# Redesigning a minibinder for a bacterial acetyltransferase

A methionine sits between two glycines in a loop of this bacterial acetyltransferase, offering a long, greasy side chain to anything that docks nearby. The surrounding site mixes helices rich in phenylalanine with strands that carry charged residues. Our starting point is a 65-residue minibinder, made of helices with a long loop in the middle.

Target sequence: MQVTSVSVEEFDRLVEVWEAAVRATHHFLSEEDIAHFRPLVRNEFLQAVSLFAVRDARGVVTGFAGVANGKLEMLFVHPAHHGAGIGRCLVEHAIEAHEVVEVDVNEQNPQAVGFYERLGFSTYRRSPTDGMGKPFPILHMRLRAPRRQDDEERRGHEA

Starting binder: MTERQRILKELYRLAKEDSLKEFLKFLRENPEFNLAYGYAVGAMITYVRLKEMSPEEFEEFLSRQ

This is the structural model for those sequences.
């Protein structure tokens, strides 16, 4: 599975993936909300990050990620392609090629927390509310040091 | 006035003025403002929620921050 950069000609497809993913996972958003924000995703949000994507055999984007300043800012996989390892592939690329070390995750999304933990991230700080003061706790996660060295060090210290 | 209150007042003003481009620019300039659901969803949620608040609702909300 190859991960490559995104061209401007693909932005309309990225918006389609974003929209489908949001509909599948953020049911509290109305169609009016999504329609209102769609042009801003295309014209502002995608411009603010470094983008890369996975494509199917026909070259159509099935998932993409956006990174900035060592942080994973966007990760969207089209719902029809969930369970195919696309999200893992994108995050591994973010770590390896873009030196990503941080991600923020809603505590109330334990599936996402577990996903990032399996990829080597761990929580280093918790914000009990979002910036609006709403009860949406945010786990600030950071990539750990290489696991093999950590395992040997911990075992030797415990012994 | 706290830094969080300062940021919220400006975000509210920009949301009420339908100044979405400037709203996003201001968010990028203030990265300490935490976004539930990340950049592309969290920013949208924040904009919509602030835009829906009446001035009375916003002042009550702000006083608790």
């Amino acid at each position: 599975m190859q991960v490559t950069s995104v061209s401007v000609e693909e932005f309309d497809r990225l918006v389609e993936v974003w929209e489908a993913a949001v509909r599948a996972t953020h049911h509290f958003l109305s169609e009016e909300d999504i329609a209102h924000f769609r042009p801003l995703v295309r014209n502002e949000f995608l411009q603010a990050v470094s983008l890369f994507a996975v494509r199917d055999a026909r070259g159509v984007v099935t998932g993409f990620a956006g990174v900035a300043n060592g942080k994973l800012e966007m990760l969207f996989v089209h719902p029809a392609h969930h369970g195919a390892g696309i999200g893992r592939c994108l995050v591994e690329h973010a770590i390896e090629a873009h030196e990503v070390v941080e991600v923020d995750v809603n505590e109330q999304n334990p599936q996402a927390v577990g996903f990032y933990e399996r990829l080597g991230f761990s929580t280093y700080r918790r914000s009990p509310t979002d910036g609006m003061g709403k009860p949406f706790p945010i786990l600030h996660m950071r990539l750990r040091a290489p696991r093999r060295q950590d395992d040997e060090e911990r075992r030797g210290h415990e012994a | 006035m706290t830094e969080r209150q300062r940021i919220l007042k400006e975000l509210y003003r920009l949301a009420k003025e339908d100044s979405l481009k400037e709203f996003l620019k201001f968010l990028r300039e203030n990265p300490e403002f935490n976004l539930a659901y990340g950049y592309a969803v969290g920013a949208m949620i924040t904009y919509v929620r602030l835009k829906e608040m009446s001035p009375e609702e916003f002042e009550e909300f702000l006083s608790r921050q």

All structures and outcomes here are computed, with binding judged from models of the complex and never measured. Each trial mutates the parent sequence, meaning the best design so far, and is compared with it. Mutations are always in the binder.

## Trial 1: p.Arg4Asn, p.Leu8Glu and p.Leu24Ile

Here p.Arg4Asn, p.Leu8Glu and p.Leu24Ile are examined, and predicted binding is diminished. In the parent sequence, Arg4 and Leu8 of the first helix graze the target loop around Gly131, while Leu24 in the second helix rests on target Glu44 and Phe45. The variant has no reliable docked model, so the cause is unclear. The starting design stays.

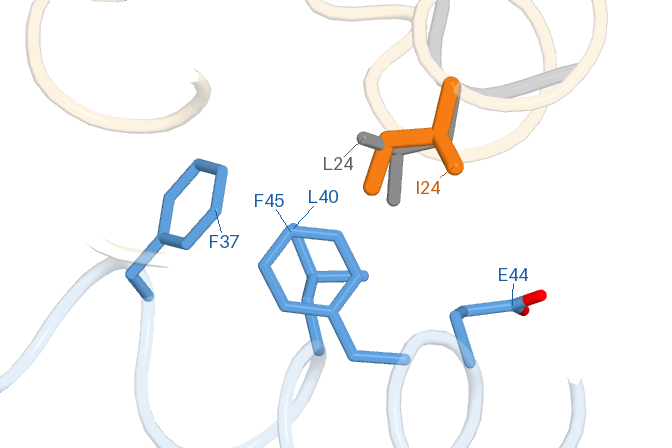
The p.Leu24Ile variant laid onto the earlier pose near target Phe37, Leu40, Glu44 and Phe45, with the old side chain gray, the new one orange and target residues blue. Only one of the repeated predictions is pictured each time, with dashes for its possible hydrogen bonds; some don't hold up in repeat predictions, and the text doesn't count them.

## Trial 2: p.Ala40Pro

Introducing p.Ala40Pro greatly raises predicted affinity. Ala40, in the long loop, lies against target Phe45 and Phe76, and proline keeps both while reaching Met74. The binder's Tyr39 gains a hydrogen bond to the Phe45 backbone, although its Arg49 comes close to the like-charged target Lys134.

Proline's nonpolar ring probably fills this hydrophobic patch better, and it may also steady the loop by restricting the backbone. This becomes the parent sequence.

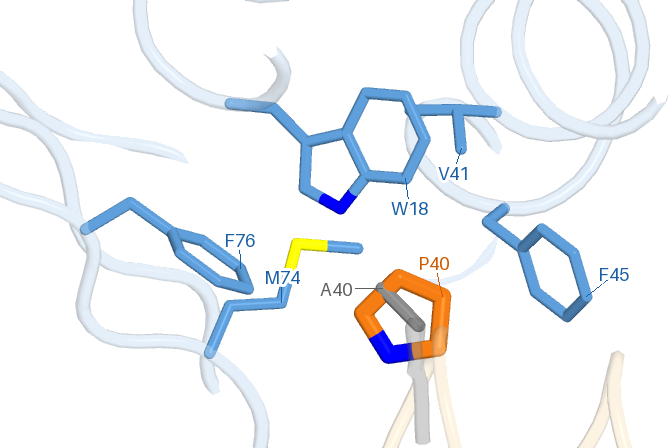
The p.Ala40Pro mutation among target Phe45, Met74 and Phe76.

## Trial 3: p.Arg4His, p.Phe33His and p.Asn34Leu

As a result of p.Arg4His, p.Phe33His and p.Asn34Leu, much predicted affinity is lost. In the parent sequence, Arg4 hydrogen-bonds to target Thr129 and the Asp130 backbone. In the binder's loop, Phe33 covers target Gly131 and Met132, and Asn34 hydrogen-bonds to target Ser127.

Histidine is shorter than arginine and more polar than phenylalanine, and leucine's side chain cannot hydrogen-bond. Any of these could matter, but no dependable pose emerges to tell us. The mutations are dropped.

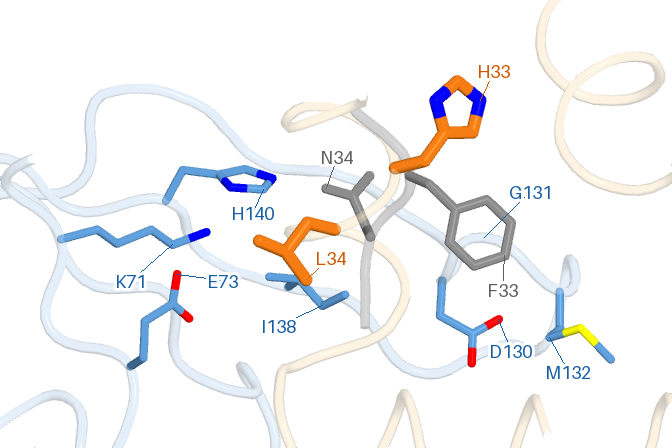
The p.Asn34Leu and p.Phe33His mutations laid onto the earlier pose near target Asp130, Gly131, Met132 and Ile138.

## Trial 4: p.Met44Val

The p.Met44Val mutation is expected to leave the complex about as strong as before. Met44, in the third helix, touches target Trp18, Phe37, Val41 and Phe45. Valine keeps the phenylalanines and trades the others for Leu40, suggesting that methionine's reach is dispensable. The parent sequence is unchanged.

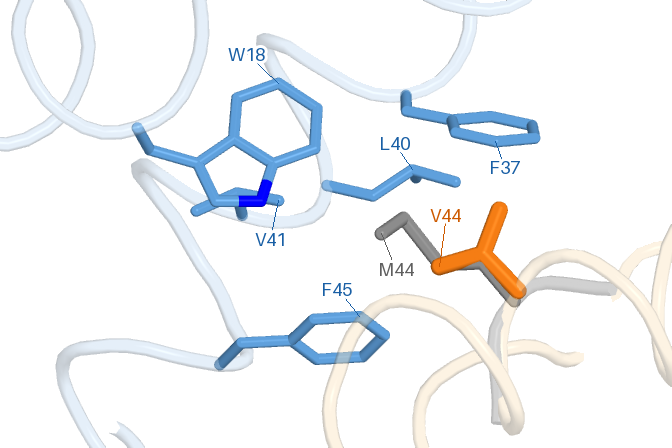
The p.Met44Val mutation beside target Trp18, Phe37, Leu40, Val41 and Phe45.

## Trial 5: p.Leu20Pro, p.Phe33His and p.Leu50Ala

Carrying p.Leu20Pro, p.Phe33His and p.Leu50Ala, the binder is severely impaired in predicted binding. Pro20 keeps leucine's contact with target Leu40 and adds His36, and Ala50 still touches target Met132. His33, however, loses phenylalanine's hold on target Gly131 and Met132.

The binder shifts, forming a salt bridge from Arg49 to target Asp130 but losing Arg4's bond to that residue's backbone. Proline may strain the second helix, and thinner cover over Met132 could add to the cost. None of these mutations is kept.

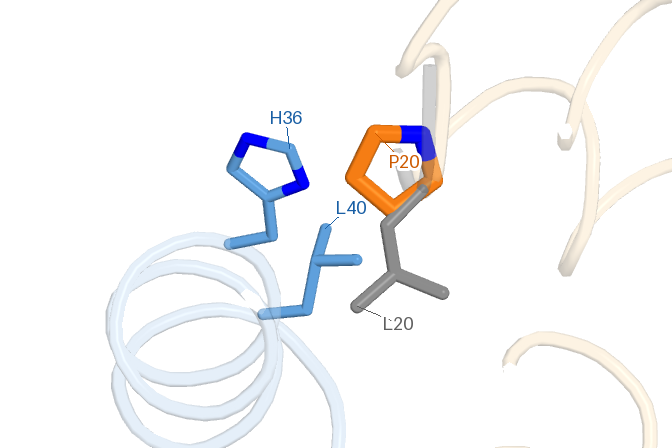
The p.Leu20Pro mutation near target His36 and Leu40, with the old binder laid onto the new pose.

## Trial 6: p.Val41Gly, p.Met44Gln and p.Thr46Phe

With p.Val41Gly, p.Met44Gln and p.Thr46Phe, predicted binding goes up. Val41 only skims the target, whereas Gly41 forms a backbone-to-backbone hydrogen bond with Glu73 on a target strand. Gln44 retains just target Phe45 from methionine's contacts. Phe46, in the third helix, extends threonine's contact with target Met132 to Gly131.

The pose moves too, bringing the binder's Leu20 and Lys21 onto target Ala48 and taking its Phe33 off Met132. Glycine plausibly lets the loop approach the strand while the new ring covers the methionine, though the credit belongs to the set. All three are carried forward.

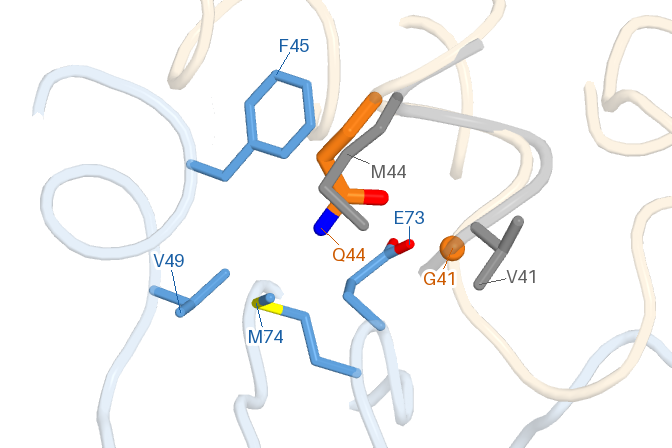
The p.Met44Gln and p.Val41Gly mutations near target Phe45, Glu73 and Met74, with the old binder laid onto the new pose.

## Trial 7: p.Tyr39Met, p.Pro40Glu and p.Ile45Leu

Next come p.Tyr39Met, p.Pro40Glu and p.Ile45Leu, which sharply diminish modelled binding. Tyr39 only brushes target Leu75, while Met39 settles on His26 and Phe28. Leu45 touches target Phe37 as isoleucine does. Glu40 hydrogen-bonds to target Tyr116 but abandons proline's seat along Leu72 to Leu75, and the binder's Asn34 loses its bond to target Asp104.

Replacing a rigid, nonpolar ring with a flexible acid is a likely culprit, though it is not tested alone. The parent sequence stands.

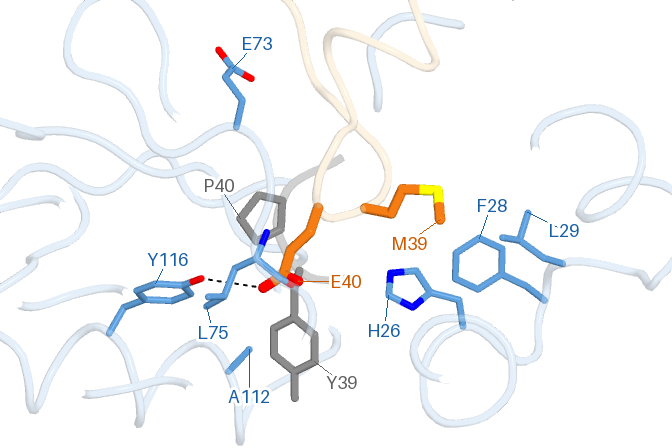
The p.Pro40Glu and p.Tyr39Met mutations near target His26, Phe28, Leu75 and Tyr116.

## Trial 8: p.Leu20Met, p.Ala36Tyr and p.Gln44Trp

Introducing p.Leu20Met, p.Ala36Tyr and p.Gln44Trp greatly lowers predicted affinity. Met20 keeps target Phe45 and Ala48 but loses Glu44. In the loop, Tyr36 hydrogen-bonds to target Asn109, giving up alanine's backbone bond to Asn106 and its packing on Phe136 and Ile138. Trp44 spreads beyond target Phe45 to Trp18, Phe37 and Val41.

The large rings find new partners but may unsettle the loop's fit. The binder's Asp18 also nears target Glu44, a possible repulsion. This variant is set aside.

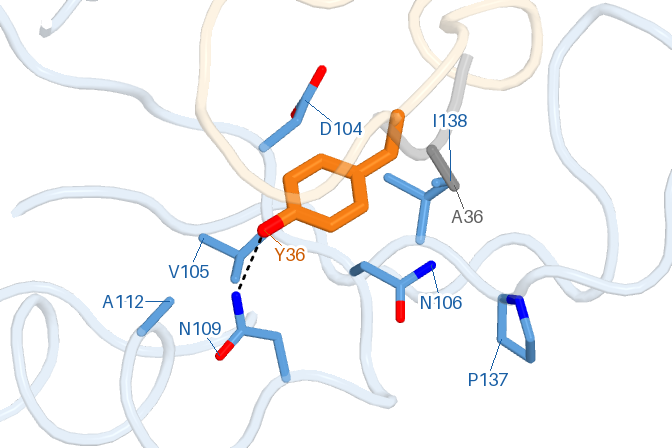
The p.Ala36Tyr mutation near target Val105, Asn106, Asn109 and Ile138.

## Trial 9: p.Ala36Gly, p.Tyr37Leu, p.Ala43Ser and p.Arg49Lys

Predicted affinity is gained as a result of p.Ala36Gly, p.Tyr37Leu, p.Ala43Ser and p.Arg49Lys. Gly36 swaps alanine's contacts around target Asn106 for a backbone bond with Gly131, and the binder's Gly38 now pairs with the Asn106 backbone. Leu37 rests on target Asp130, whereas tyrosine only grazes His26 and Asn106.

In the third helix, Ser43 turns a faint contact with target Glu73 into a hydrogen bond. Lys49 lies on target Met132, whereas arginine lies on Phe37. The new polar links seem to outweigh losses such as the salt bridge from binder Glu32 to target Arg125. All four mutations join the parent sequence.

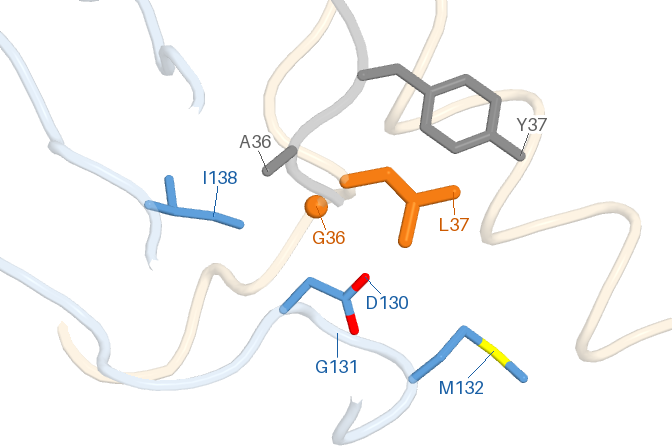
The p.Ala36Gly and p.Tyr37Leu mutations beside target Asp130, Gly131 and Met132, with the old binder laid onto the new pose.

## Trial 10: p.Leu24Phe, p.Arg28Gln and p.Phe33Trp

Together, p.Leu24Phe, p.Arg28Gln and p.Phe33Trp are expected to weaken the complex. Phe24 firms up leucine's light contacts around target Ala48 and Val49, and Trp33 grazes target Arg125, whereas phenylalanine has no stable partner.

Arg28, in the second helix, forms a salt bridge with target Glu102 and a hydrogen bond to the Asn69 backbone. The shorter, neutral glutamine loses both and merely leans on Asn69, which may cost more than the extra packing returns. The parent sequence stays.

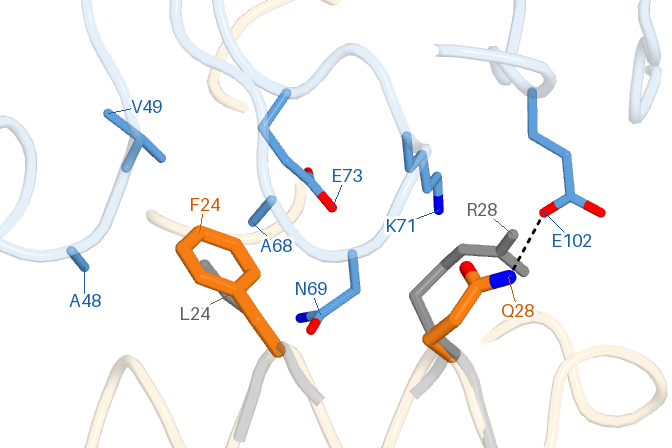
The p.Leu24Phe and p.Arg28Gln mutations near target Ala48, Val49, Asn69 and Glu102.

## Trial 11: p.Glu52Asn

Carrying p.Glu52Asn, the binder is essentially unchanged in predicted binding. Glu52, in the third helix, touches and hydrogen-bonds to target His36. Asparagine preserves the bond, so the negative charge appears unnecessary. The mutation is not adopted here.

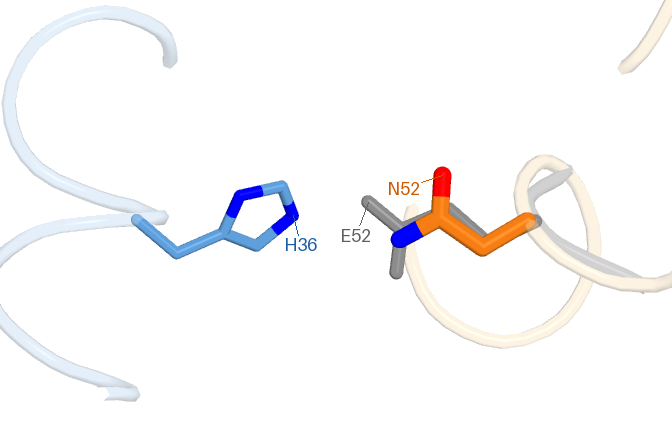
The p.Glu52Asn mutation beside target His36.

## Trial 12: p.Ser43Gly

With p.Ser43Gly, predicted binding goes down steeply. Removing the binder's serine side chain removes its hydrogen bond to target Glu73, and Pro40 loses a backbone bond to target His26. New contacts from the binder's Asn34 and Gln44 do not compensate.

This single mutation is good evidence that serine matters here, probably because its hydroxyl suits the target's carboxylate. Glycine may also loosen the helix. Ser43 is retained.

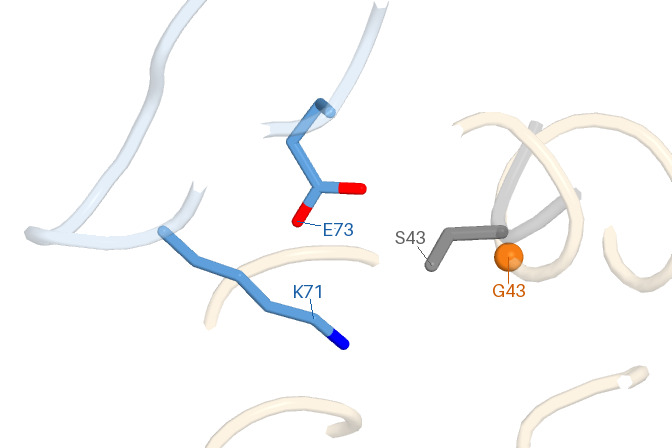
The p.Ser43Gly mutation beside target Lys71 and Glu73.

## Trial 13: p.Gln44Phe

Here p.Gln44Phe is examined, and it diminishes computed binding. Phenylalanine keeps glutamine's contact with target Phe45 and adds Glu73 and Met74. Yet the binder's Gly36 and Gly38 lose their backbone bonds to target Gly131 and Asn106, and its Leu37 leaves Asp130.

Other contacts form, including the returning Glu32 salt bridge to target Arg125, but the ring seems to push the loop out of its better arrangement. That would also fit the tryptophan variant in trial 8. Gln44 stays.

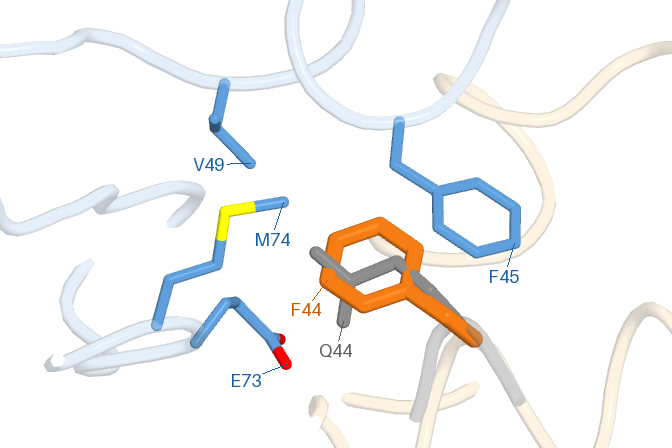
The p.Gln44Phe mutation near target Phe45, Glu73 and Met74.

## Trial 14: p.Leu24Tyr, p.Phe46Leu, p.Val48Glu and p.Glu52Asp

Introducing p.Leu24Tyr, p.Phe46Leu, p.Val48Glu and p.Glu52Asp drastically lowers predicted affinity. In the parent sequence, Leu24 skims the target near Ala68, Phe46 covers target Gly131 and Met132, and Glu52 bonds to target His36. Val48, in the third helix, nestles against target Phe37, Leu40 and Phe45.

Putting a charge into that greasy patch is a natural suspect, but the variant cannot be placed with confidence and its mutations cannot be separated. All are discarded.

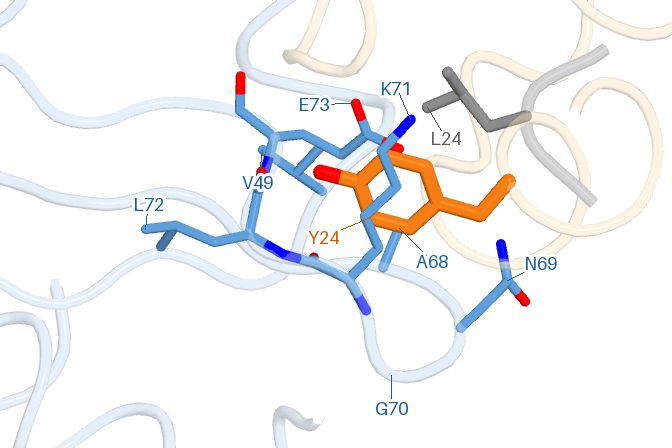
The p.Leu24Tyr variant laid onto the earlier pose near target Val49, Ala68, Asn69 and Glu73.

## Trial 15: p.Lys21Tyr

The p.Lys21Tyr mutation is expected to weaken the complex. Lys21, in the second helix, lies against target Ala48, while tyrosine makes only glancing contact with Ala48 and Asn69. A flexible chain may fit this spot better than a stiff ring, even though the binder's Arg4 regains a bond to the target's Gly131 backbone. Lys21 is kept.

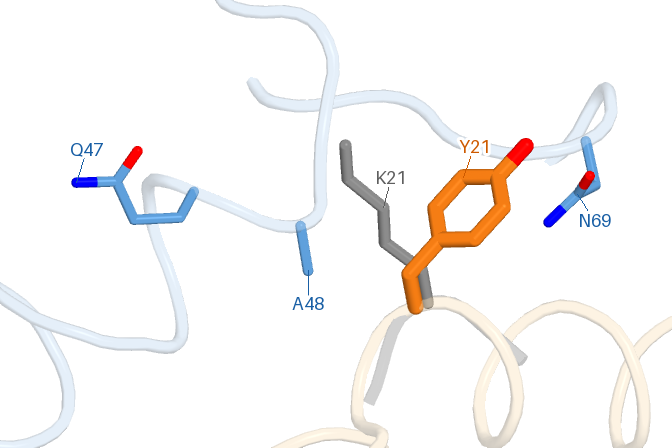
The p.Lys21Tyr mutation near target Gln47, Ala48 and Asn69.

## Trial 16: p.Asp18Met, p.Leu35Ile and p.Glu52Asn

Carrying p.Asp18Met, p.Leu35Ile and p.Glu52Asn, the binder is improved in predicted binding. Neither residue at loop position 18 has a lasting target contact. Ile35 turns leucine's light touch on target Gly131 into a backbone-to-backbone hydrogen bond. Asn52 now only grazes target His36, its hydrogen bond gone.

Since p.Glu52Asn alone is neutral, the gain may come from the new backbone bond or from removing an acid that can approach target Glu44. The contacts explain it only partly, as the binder's Tyr47 and Lys51 also lose their links to Glu44. All three mutations are kept.

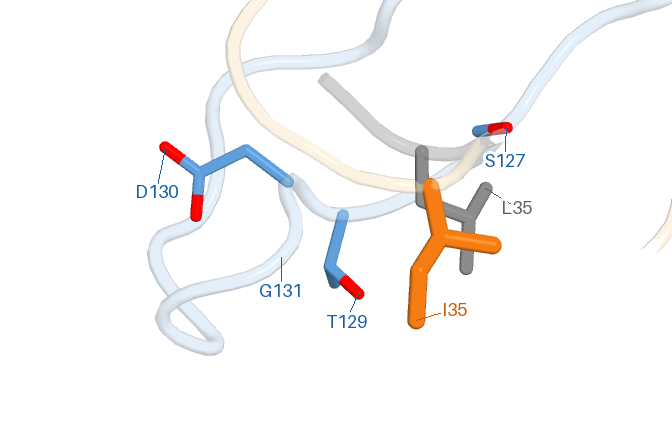
The p.Leu35Ile mutation near target Ser127, Thr129, Asp130 and Gly131.

## The final design

The design from trial 16 is the best overall, combining the mutations of trials 2, 6, 9 and 16. It is predicted to bind far better than the starting design, with a confidently modelled interface.

Final binder: MTERQRILKELYRLAKEMSLKEFLKFLRENPEFNIGLGYPGGSQIFYVKLKNMSPEEFEEFLSRQ

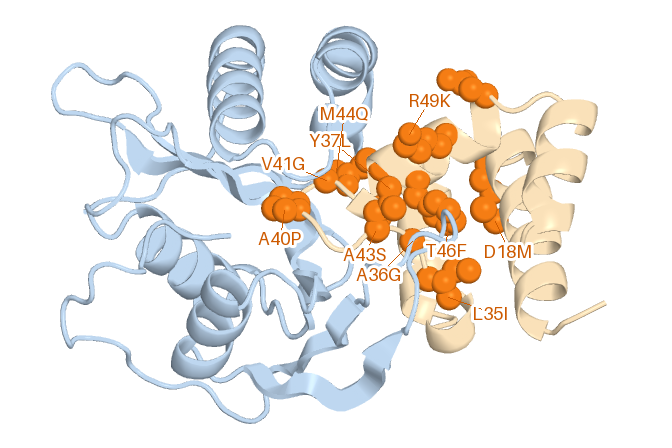
The final complex, with the target pale blue, the binder pale orange and side chains that differ from the start as orange spheres.

## What this target wants from a binder

The predictions favor a binder loop that lies close enough to pair backbone with backbone. Ile35 and Gly36 bond to target Gly131, Gly38 to target Asn106 and Gly41 to target Glu73. Position 40 favors proline, whose ring ends up against target Phe76.

Around that loop, the models favor a few well-placed polar groups. The best supported is the binder's Ser43, which finally bonds to both Lys71 and Glu73 of the target. A long, positive side chain at position 28 appears to suit target Glu102, and Asn34 supplies a partner for target Asp104.

Nonpolar packing completes the predicted interface. The binder's Ile45 and Val48 cover target Phe37 and Phe45, with Leu20 also on Phe45, while Phe46, Phe61 and the stem of Lys49 surround target Met132. Position 52 needs no charge.

The single mutations argue against glycine at binder position 43, phenylalanine at 44 and tyrosine at 21. With less certainty, the combined ones argue against acids at 40 and 48, a large ring at 36 and proline at 20. Above all, the predictions disfavor extra bulk that gains packing at the expense of the loop's backbone hydrogen bonds.